The starting design was an antibody Fv modelled against a metallopeptidase family protein from Micrococcales, with its heavy-chain loops along a target helix and its light chain reaching a neighbouring strand.

Target: MRSRSAAFDDAVLRAVEVCESRWSVSVADIEIGVEEVPPSDPSSWEDSVPLGRAFPADGRHRARMVLYRLPIQTRAHDRVEREALIEHVVRTQLAGLLGRPLDDEDDL

Starting design: VH: QVQLVQSGAEVKKPGASVKVSCKASGYTFTNHYMHWVRQAPGQGLEWMGRINPNSGDTKYAPRLQDRVTMTRDTSTSTVYMELSSLRSEDTAVYYCARTELLTLGYWGQGTTVTVSS VL: DVVMTQSPLSLPVTLGQPASISCKSSQSSSGKFILSGLNWFQQRPGQSPRRLIYWASNRSSGVPDRFSGSGSGTDFTLKISRVEAEDVGVYYCMQITGELFTFGQGTRLEIK

Predicted starting complex, target first:
């Protein structure tokens, strides 16, 4: 009945909701999306595939965060690990966009 | 199982205030925003506002912000909505609703408030 | 101020036939991004509202697949492929904009 992509989207939405509540913030001005794979990105040499990216607001665009479904699903062994990884990526990316401090466990 | 149980029906006169409660169970009370939505007889849904039960921060619909106050008691997992200076057009069913997936996924049973002379 | 306009406001339908409800927002939204997507609610007679669709096209748990949502920008549609007797009620769209939740006027679905 429910697709794999819908289950992934739900986990993203849950993670965002927790951040919004825990931090007493609104994400209404942040665009949040899910894509299958990251673009081929030559911006820096990287040792691993990115799980998500955040793009700060500029004068013409809202802040944006994107999670990459395939890299996350490949790294997680089961549903519990997948949801934990999604939560970690969301928390880390939103903290950066909202200017909140991060600890070492939140880095990717 | 998430449950939202609201206080009983109220009958009020114009000019009075009403305070409706919504007791939450089945989840971590402070992790999710609580909203209030009302519905006048034969009419549609009107969003009134919301409260963060962790911080107590509120946001109210502009039409109501001078008359509505939302509070919570974390020790009893209860949210309150108070509407002052009641008018006959405030006659409605008042619902609390908890967020799920950033929208209103769980609803209380509703509390009927009747304002009549 | 965001205004959500539903059409029709009254929708008589023969059992087993399709139904379609339109919702138009006065303010554009991005259909692929979580908070700018449209939500749909069902209220059966005498009951509290129930969420059917979130993020324009995602069905809530327990909602039959005969319900589908679509649209982006300012124009959104809820479709019921085959109306059943239990579908009688009022349907509301809702959009979240700038922390404000705005409902449409509602569409009353009836069996004729």
């Amino acid at each position: 009945m429910r697709s794999r992509s819908a289950a992934f989207d739900d986990a993203v939405l849950r993670a965002v909701e927790v951040c919004e509540s825990r931090w007493s913030v609104s994400v209404a001005d942040i665009e949040i999306g899910v894509e299958e794979v990251p673009p081929s990105d030559p911006s820096s040499w990287e040792d691993s595939v990115p799980l998500g990216r955040a793009f700060p607001a500029d004068g013409r665009h809202r802040a944006r965060m994107v999670l990459y479904r395939l890299p996350i699903q490949t790294r997680a062994h089961d549903r519990v690990e997948r949801e934990a990884l999604i939560e970690h990526v969301v928390r880390t990316q939103l903290a950066g966009l909202l200017g909140r401090p991060l600890d070492d466990e939140d880095d990717l | 199982q998430v449950q939202l149980v609201q206080s009983g029906a109220e009958v009020k006169k114009p000019g009075a205030s009403v305070k409706v409660s919504c007791k939450a169970s089945g989840y971590t009370f402070t992790n999710h925003y609580m909203h209030w939505v009302r519905q006048a007889p034969g009419q549609g849904l009107e969003w009134m506002g919301r409260i963060n039960p962790n911080s107590g921060d509120t946001k109210y619909a502009p039409r109501l912000q001078d008359r509505v106050t939302m509070t919570r008691d974390t020790s009893t997992s209860t949210v309150y909505m108070e509407l002052s200076s009641l008018r006959s057009e405030d006659t409605a069913v008042y619902y609390c609703a908890r967020t799920e997936l950033l929208t209103l996924g769980y609803w209380g049973q509703g509390t009927t408030v009747t304002v009549s002379s | 101020d965001v205004v959500m306009t539903q059409s029709p406001l009254s929708l008589p339908v023969t059992l087993g036939q399709p139904a379609s409800i339109s919702c138009k927002s006065s303010q554009s939204s991005s259909g692929k991004f979580i908070l700018s997507g449209l939500n749909w609610f069902q209220q059966r007679p005498g009951q509290s509202p129930r969420r059917l669709i979130y993020w324009a096209s995602n069905r809530s748990s327990g909602v039959p697949d005969r319900f589908s949502g679509s649209g982006s920008g300012t124009d959104f549609t809820l479709k019921i492929s085959r109306v059943e007797a239990e579908d009688v009620g009022v349907y509301y769209c809702m959009q979240i904009t700038g922390e404000l939740f705005t409902f449409g006027q509602g569409t009353r679905l009836e069996i004729k």

Heavy-chain Leu101 and Leu102, in CDR-H3, lay against the helix, while heavy-chain Thr99 and the loop's backbone hydrogen-bonded to target Glu17. Light-chain Tyr54 and Trp55 covered target Leu13, and CDR-L1 met the strand at target Ile32. Residues are numbered sequentially along each chain.

Nothing was measured in a lab: the structures were predicted, and each effect was judged from the computed interface.

## Heavy-chain Glu100Arg

Heavy-chain Glu100Arg ranked far lower than the starting design, which remained the running best. The glutamate had hydrogen-bonded to target Glu17 through its backbone, and the variant could not be placed reliably. Arginine has the same backbone, so that contact alone did not explain the drop.

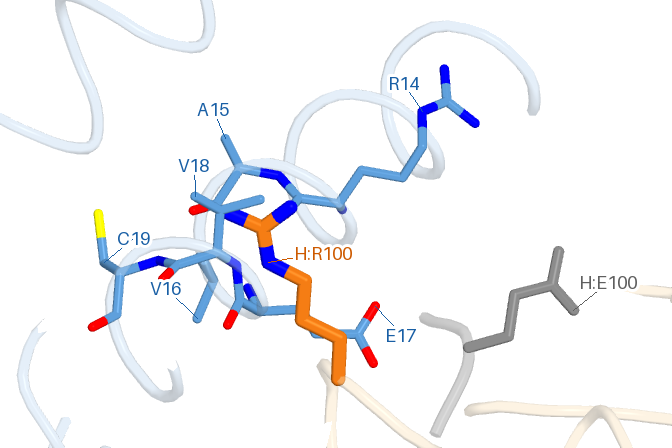
Heavy-chain Glu100Arg laid onto the earlier pose beside target Arg14 to Cys19, with the old side chain gray, the new one orange and the target blue. These views use one predicted model apiece and draw its polar contacts as dashes; the text goes by what most predictions agree on, which may be fewer bonds.

## Light-chain Gly31Glu

With light-chain Gly31Glu, the modelled interface improved, and this variant became the running best. Neither residue at this CDR-L1 position touched the target consistently. Elsewhere, light-chain Ile34 gained packing against target Val12, and light-chain Tyr54 lost a hydrogen bond to target Arg2. The benefit may have been indirect, since replacing a flexible glycine can restrict the shapes a loop adopts.

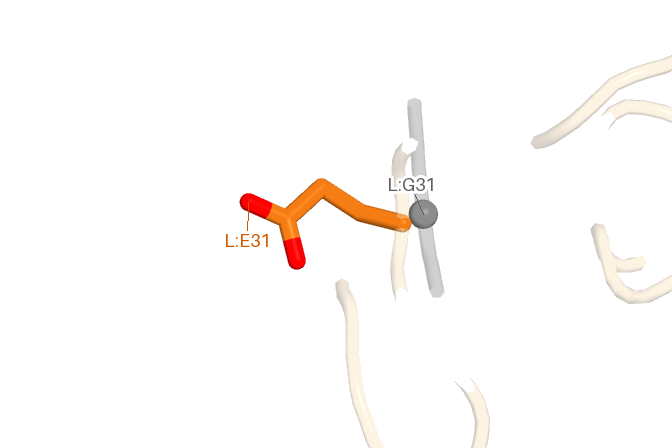
Light-chain Gly31Glu, with the old binder laid onto the new pose and no target residue near enough to draw.

## Heavy-chain Leu101Arg

Heavy-chain Leu101Arg was predicted to diminish binding sharply. Leucine had rested against target Asp10 and Leu13, with its backbone bonded to target Glu17; arginine left the binding geometry uncertain. Although those acids might seem to invite a positive charge, the spot probably suited a compact hydrophobic side chain better.

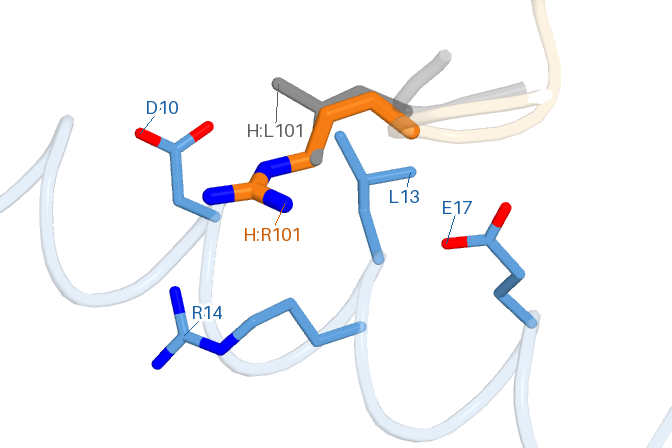
Heavy-chain Leu101Arg with target Asp10, Leu13, Arg14 and Glu17.

## Light-chain Trp55Glu

The CDR-L2 swap, light-chain Trp55Glu, ranked far below the running best. Tryptophan had spanned target Asp9, Leu13 and Val34, and no dependable complex emerged without it. Glutamate likely removed nonpolar cover while bringing a negative charge close to target Asp9.

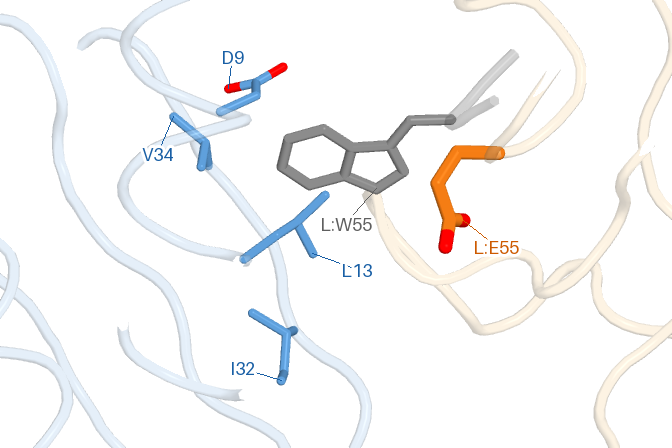
Light-chain Trp55Glu with target Asp9, Leu13, Ile32 and Val34.

## Light-chain Tyr54Lys

After light-chain Tyr54Lys, the modelled interface deteriorated severely. This framework tyrosine had hydrogen-bonded to target Asp10 and leaned on target Leu13. Lysine could in principle pair with the aspartate, but the variant found no clear placement, suggesting that a flexible, charged chain was a poor substitute for a ring bearing a hydroxyl.

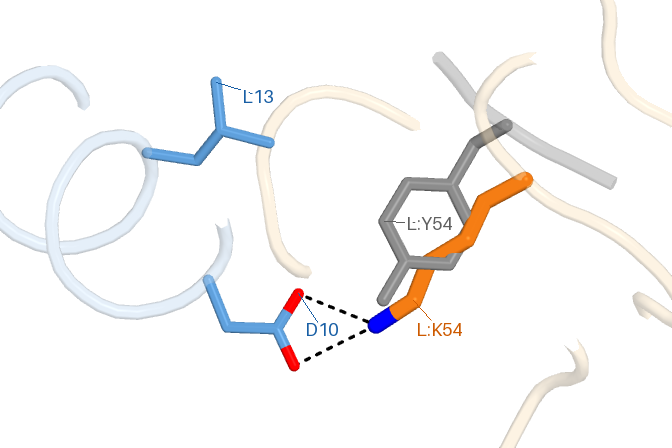
Light-chain Tyr54Lys beside target Asp10 and Leu13.

## Light-chain Tyr54Gly

Light-chain Tyr54Gly was predicted to be very harmful. Glycine offered no side chain to reach either target Asp10 or Leu13, and the antibody's position became uncertain. Losing the polar and nonpolar contacts together was a plausible cause.

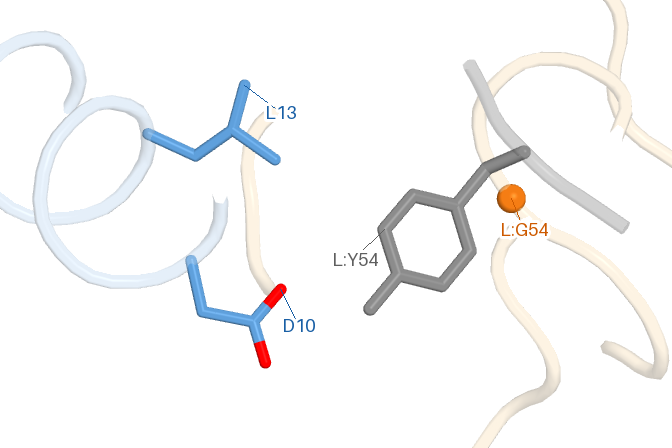
Light-chain Tyr54Gly beside target Asp10 and Leu13.

## Heavy-chain Leu102His

The heavy-chain Leu102His variant ranked much lower than the running best. Leucine had nestled against target Leu13, Val16 and Glu17, also bonding to that glutamate through its backbone. Histidine gave no trustworthy arrangement, perhaps because its flat, polar ring matched this largely aliphatic patch poorly.

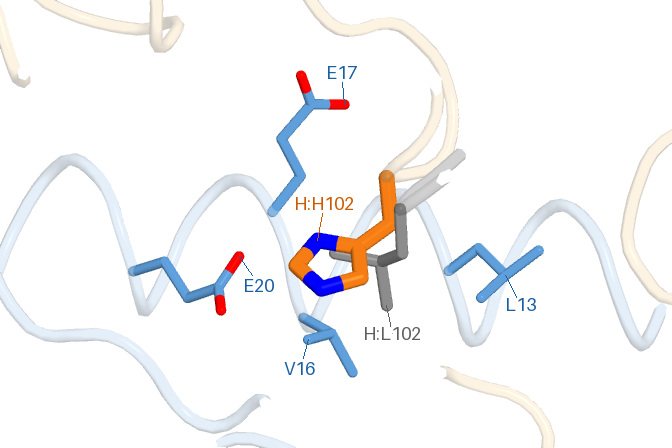
Heavy-chain Leu102His with target Leu13, Val16, Glu17 and Glu20.

## Heavy-chain Leu102Tyr

Heavy-chain Leu102Tyr was expected to diminish binding greatly. Where leucine had fitted against the helix around target Val16, tyrosine yielded no reliable contacts to inspect. Taken with histidine, this suggested a space shaped for a branched side chain and ill suited to a ring.

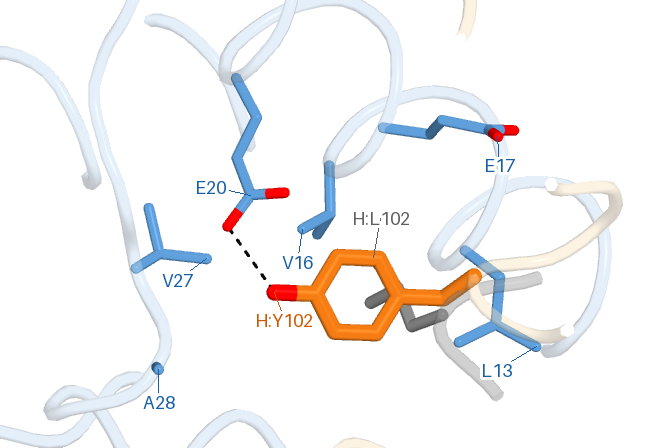
Heavy-chain Leu102Tyr with target Leu13, Val16, Glu17, Glu20, Val27 and Ala28.

## Light-chain Tyr54Phe

Light-chain Tyr54Phe made the modelled interface deteriorate steeply. Phenylalanine kept the ring that had touched target Leu13 but lacked the hydroxyl for bonding to target Asp10, and the complex was no longer well defined. Of the swaps at this position, this one pointed most directly to the hydroxyl as important.

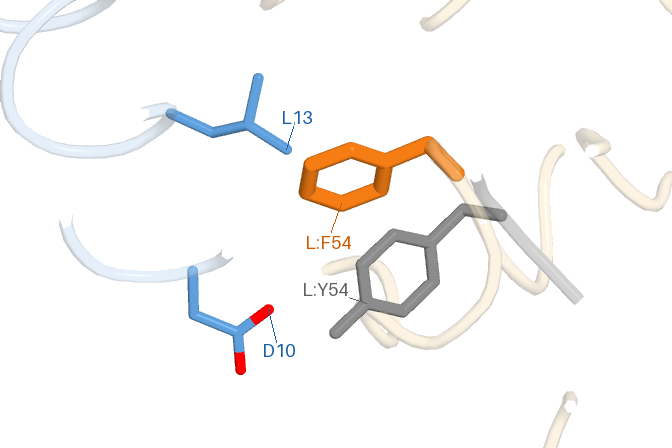
Light-chain Tyr54Phe beside target Asp10 and Leu13.

## Heavy-chain Leu101Arg with light-chain Phe33Tyr

Together, heavy-chain Leu101Arg and light-chain Phe33Tyr ranked far lower than the running best. The leucine had contacted target Asp10 and Leu13, and the phenylalanine target Glu31, Ile32 and Arg64. The pair produced no convincing placement. Because the arginine alone had already caused a large drop, little could be learned about the tyrosine.

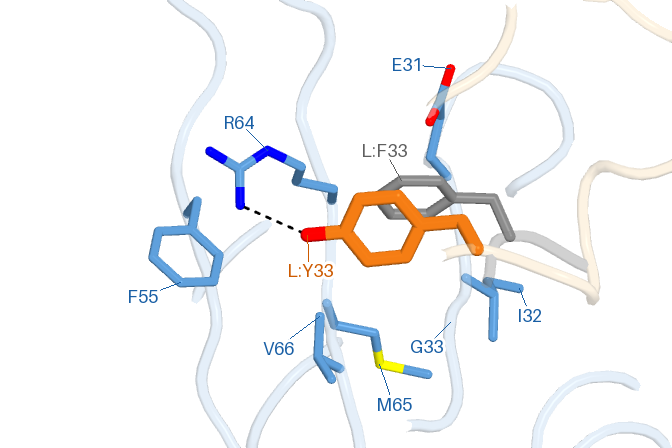
Light-chain Phe33Tyr with nearby target residues, including Glu31, Ile32, Phe55 and Arg64.

## Light-chain Asn58Phe

For light-chain Asn58Phe, the predicted effect was strongly harmful. This CDR-L2 asparagine had hydrogen-bonded to target Asp9, and the variant had no settled position on the target. A phenyl ring cannot supply that bond and may have crowded the acid.

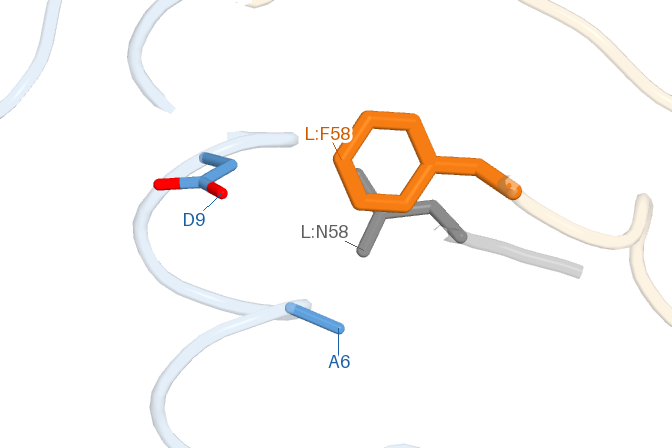
Light-chain Asn58Phe beside target Ala6 and Asp9.

## Light-chain Leu35Val

Light-chain Leu35Val ranked higher and joined Gly31Glu in the running best. In CDR-L1, leucine had touched target Val27 and Ala28, whereas valine lay against target Ile32 on the strand. Heavy-chain His32 also gained packing with target Glu17, and heavy-chain Asn54 bonded to the backbone of target Arg22. The shorter hydrophobic side chain may have let the whole antibody settle more favorably.

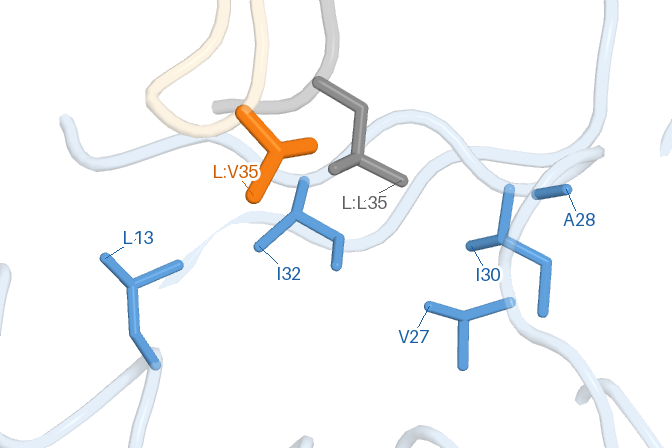
Light-chain Leu35Val with target Leu13, Val27, Ala28, Ile30 and Ile32.

## Light-chain Phe33Leu

Light-chain Phe33Leu was predicted to diminish binding and was not kept. Phenylalanine had reached target Glu31, Ile32 and Arg64, but leucine made no lasting contact. Light-chain Ser30 picked up a hydrogen bond to target Glu31, while heavy-chain Asn54 lost its bond to target Arg22. In this version of the loop, leucine apparently could not replace the ring's packing.

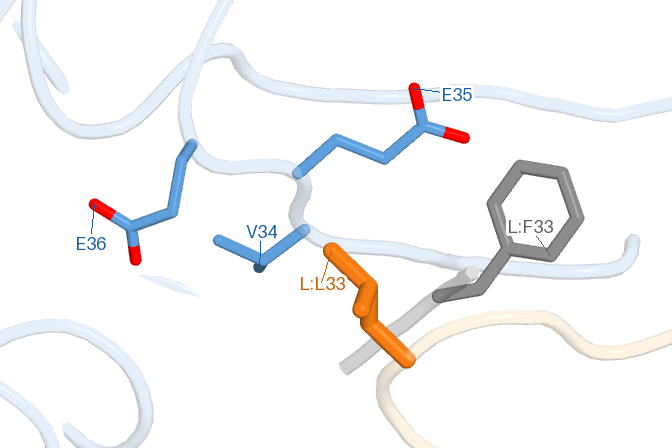
Light-chain Phe33Leu, with the old binder laid onto the new pose near target Val34, Glu35 and Glu36.

## Heavy-chain Leu102Tyr revisited

Heavy-chain Leu102Tyr, now in a design carrying light-chain Val35, again ranked far lower. Leucine's packing against target Val16 and Glu17 gave way to an ill-defined complex. The light-chain change did not appear to have made room for a ring here.

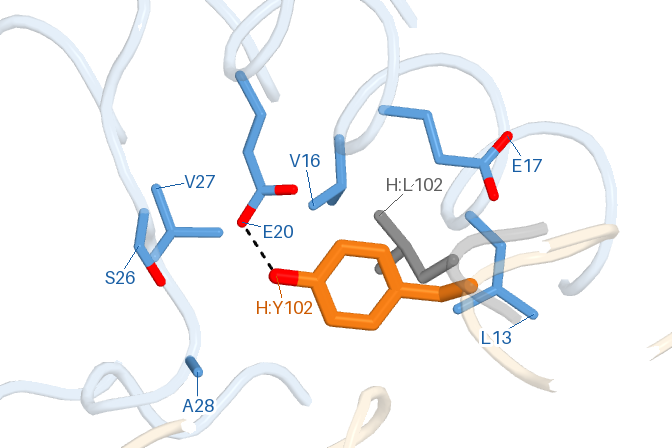
Heavy-chain Leu102Tyr with target Leu13, Val16, Glu17, Glu20 and Ser26 to Ala28.

## Heavy-chain Leu101Arg revisited

When heavy-chain Leu101Arg was applied to the same running best, the modelled interface deteriorated drastically. Leucine had still been lying against target Asp10 and Leu13, and arginine once more left no credible placement. The repeat supported a preference for nonpolar packing at this spot.

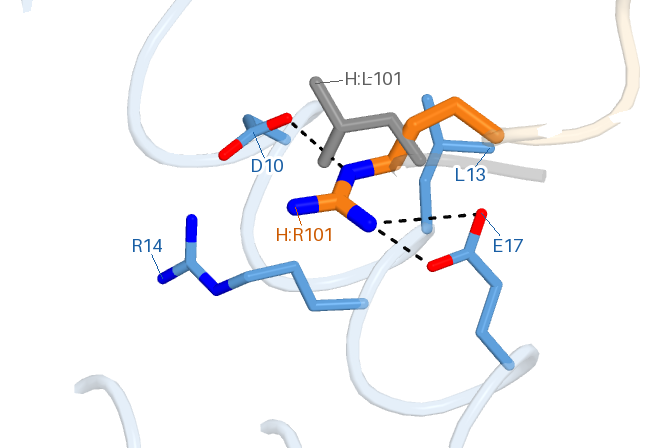
Heavy-chain Leu101Arg among target Asp10, Leu13, Arg14 and Glu17.

## Light-chain Phe33Leu with Ile34Gly

Combining light-chain Phe33Leu and Ile34Gly was predicted to boost binding, and both entered the running best. The isoleucine had packed against target Asp9, Val12, Leu13, Ile32 and Val34, forming a backbone-to-backbone hydrogen bond with target Ile32. Now light-chain Leu33 made that bond and contacted target Asp9, Leu13, Ile32 and Gly33, giving up the phenylalanine's contacts with target Glu31 and Arg64. The new glycine only grazed target Ile32.

Nearby, light-chain Lys32 gained packing and a hydrogen bond with target Val27, and heavy-chain Leu101 reached target Arg14, although light-chain Val35 left target Ile32. Since Phe33Leu alone had ranked lower, glycine probably allowed the loop to shift so that leucine could take over the isoleucine's role. Ile34Gly was never tried by itself.

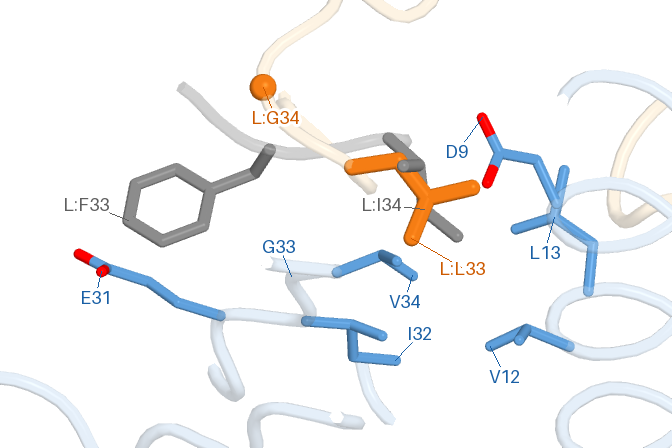
Light-chain Phe33Leu and Ile34Gly with target Asp9, Val12, Leu13 and Glu31 to Val34.

## What the predictions favored

The best design overall carried light-chain Gly31Glu, Phe33Leu, Ile34Gly and Leu35Val, all in CDR-L1. It ranked far higher than the start, with a confidently predicted interface.

Final design: VH: QVQLVQSGAEVKKPGASVKVSCKASGYTFTNHYMHWVRQAPGQGLEWMGRINPNSGDTKYAPRLQDRVTMTRDTSTSTVYMELSSLRSEDTAVYYCARTELLTLGYWGQGTTVTVSS VL: DVVMTQSPLSLPVTLGQPASISCKSSQSSSEKLGVSGLNWFQQRPGQSPRRLIYWASNRSSGVPDRFSGSGSGTDFTLKISRVEAEDVGVYYCMQITGELFTFGQGTRLEIK

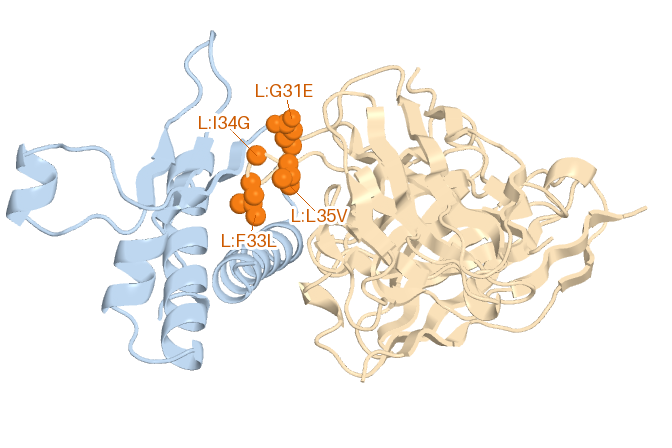
The final complex, with the target pale blue, the binder pale orange and side chains that differ from the start as orange spheres.

Along the target helix, the predictions favored leucines at heavy-chain positions 101 and 102, with their side chains against the surface and their backbones bonded to target Glu17. On the light chain, they favored Tyr54 and Asn58 as hydrogen-bond partners for target Asp10 and Asp9 respectively, and the broad ring of Trp55 over target Leu13. CDR-H1 and CDR-H2 added hydrogen bonds around target Ser21 to Val25, but were never varied.

At the strand, the preferred arrangement was a hydrophobic side chain and a backbone bond at target Ile32, best supplied by light-chain Leu33 followed by glycine, with glutamate at light-chain position 31 and valine at 35. These neighbouring loop positions were best judged together.

The predictions argued against arginine at heavy-chain 100 or 101, histidine or tyrosine at heavy-chain 102, an acid at light-chain 55, and loss of the hydrogen-bonding groups at light-chain 54 or 58. Although the helix was acidic, none of the added positive charges helped: close nonpolar fit and well-placed hydrogen bonds appeared to matter more.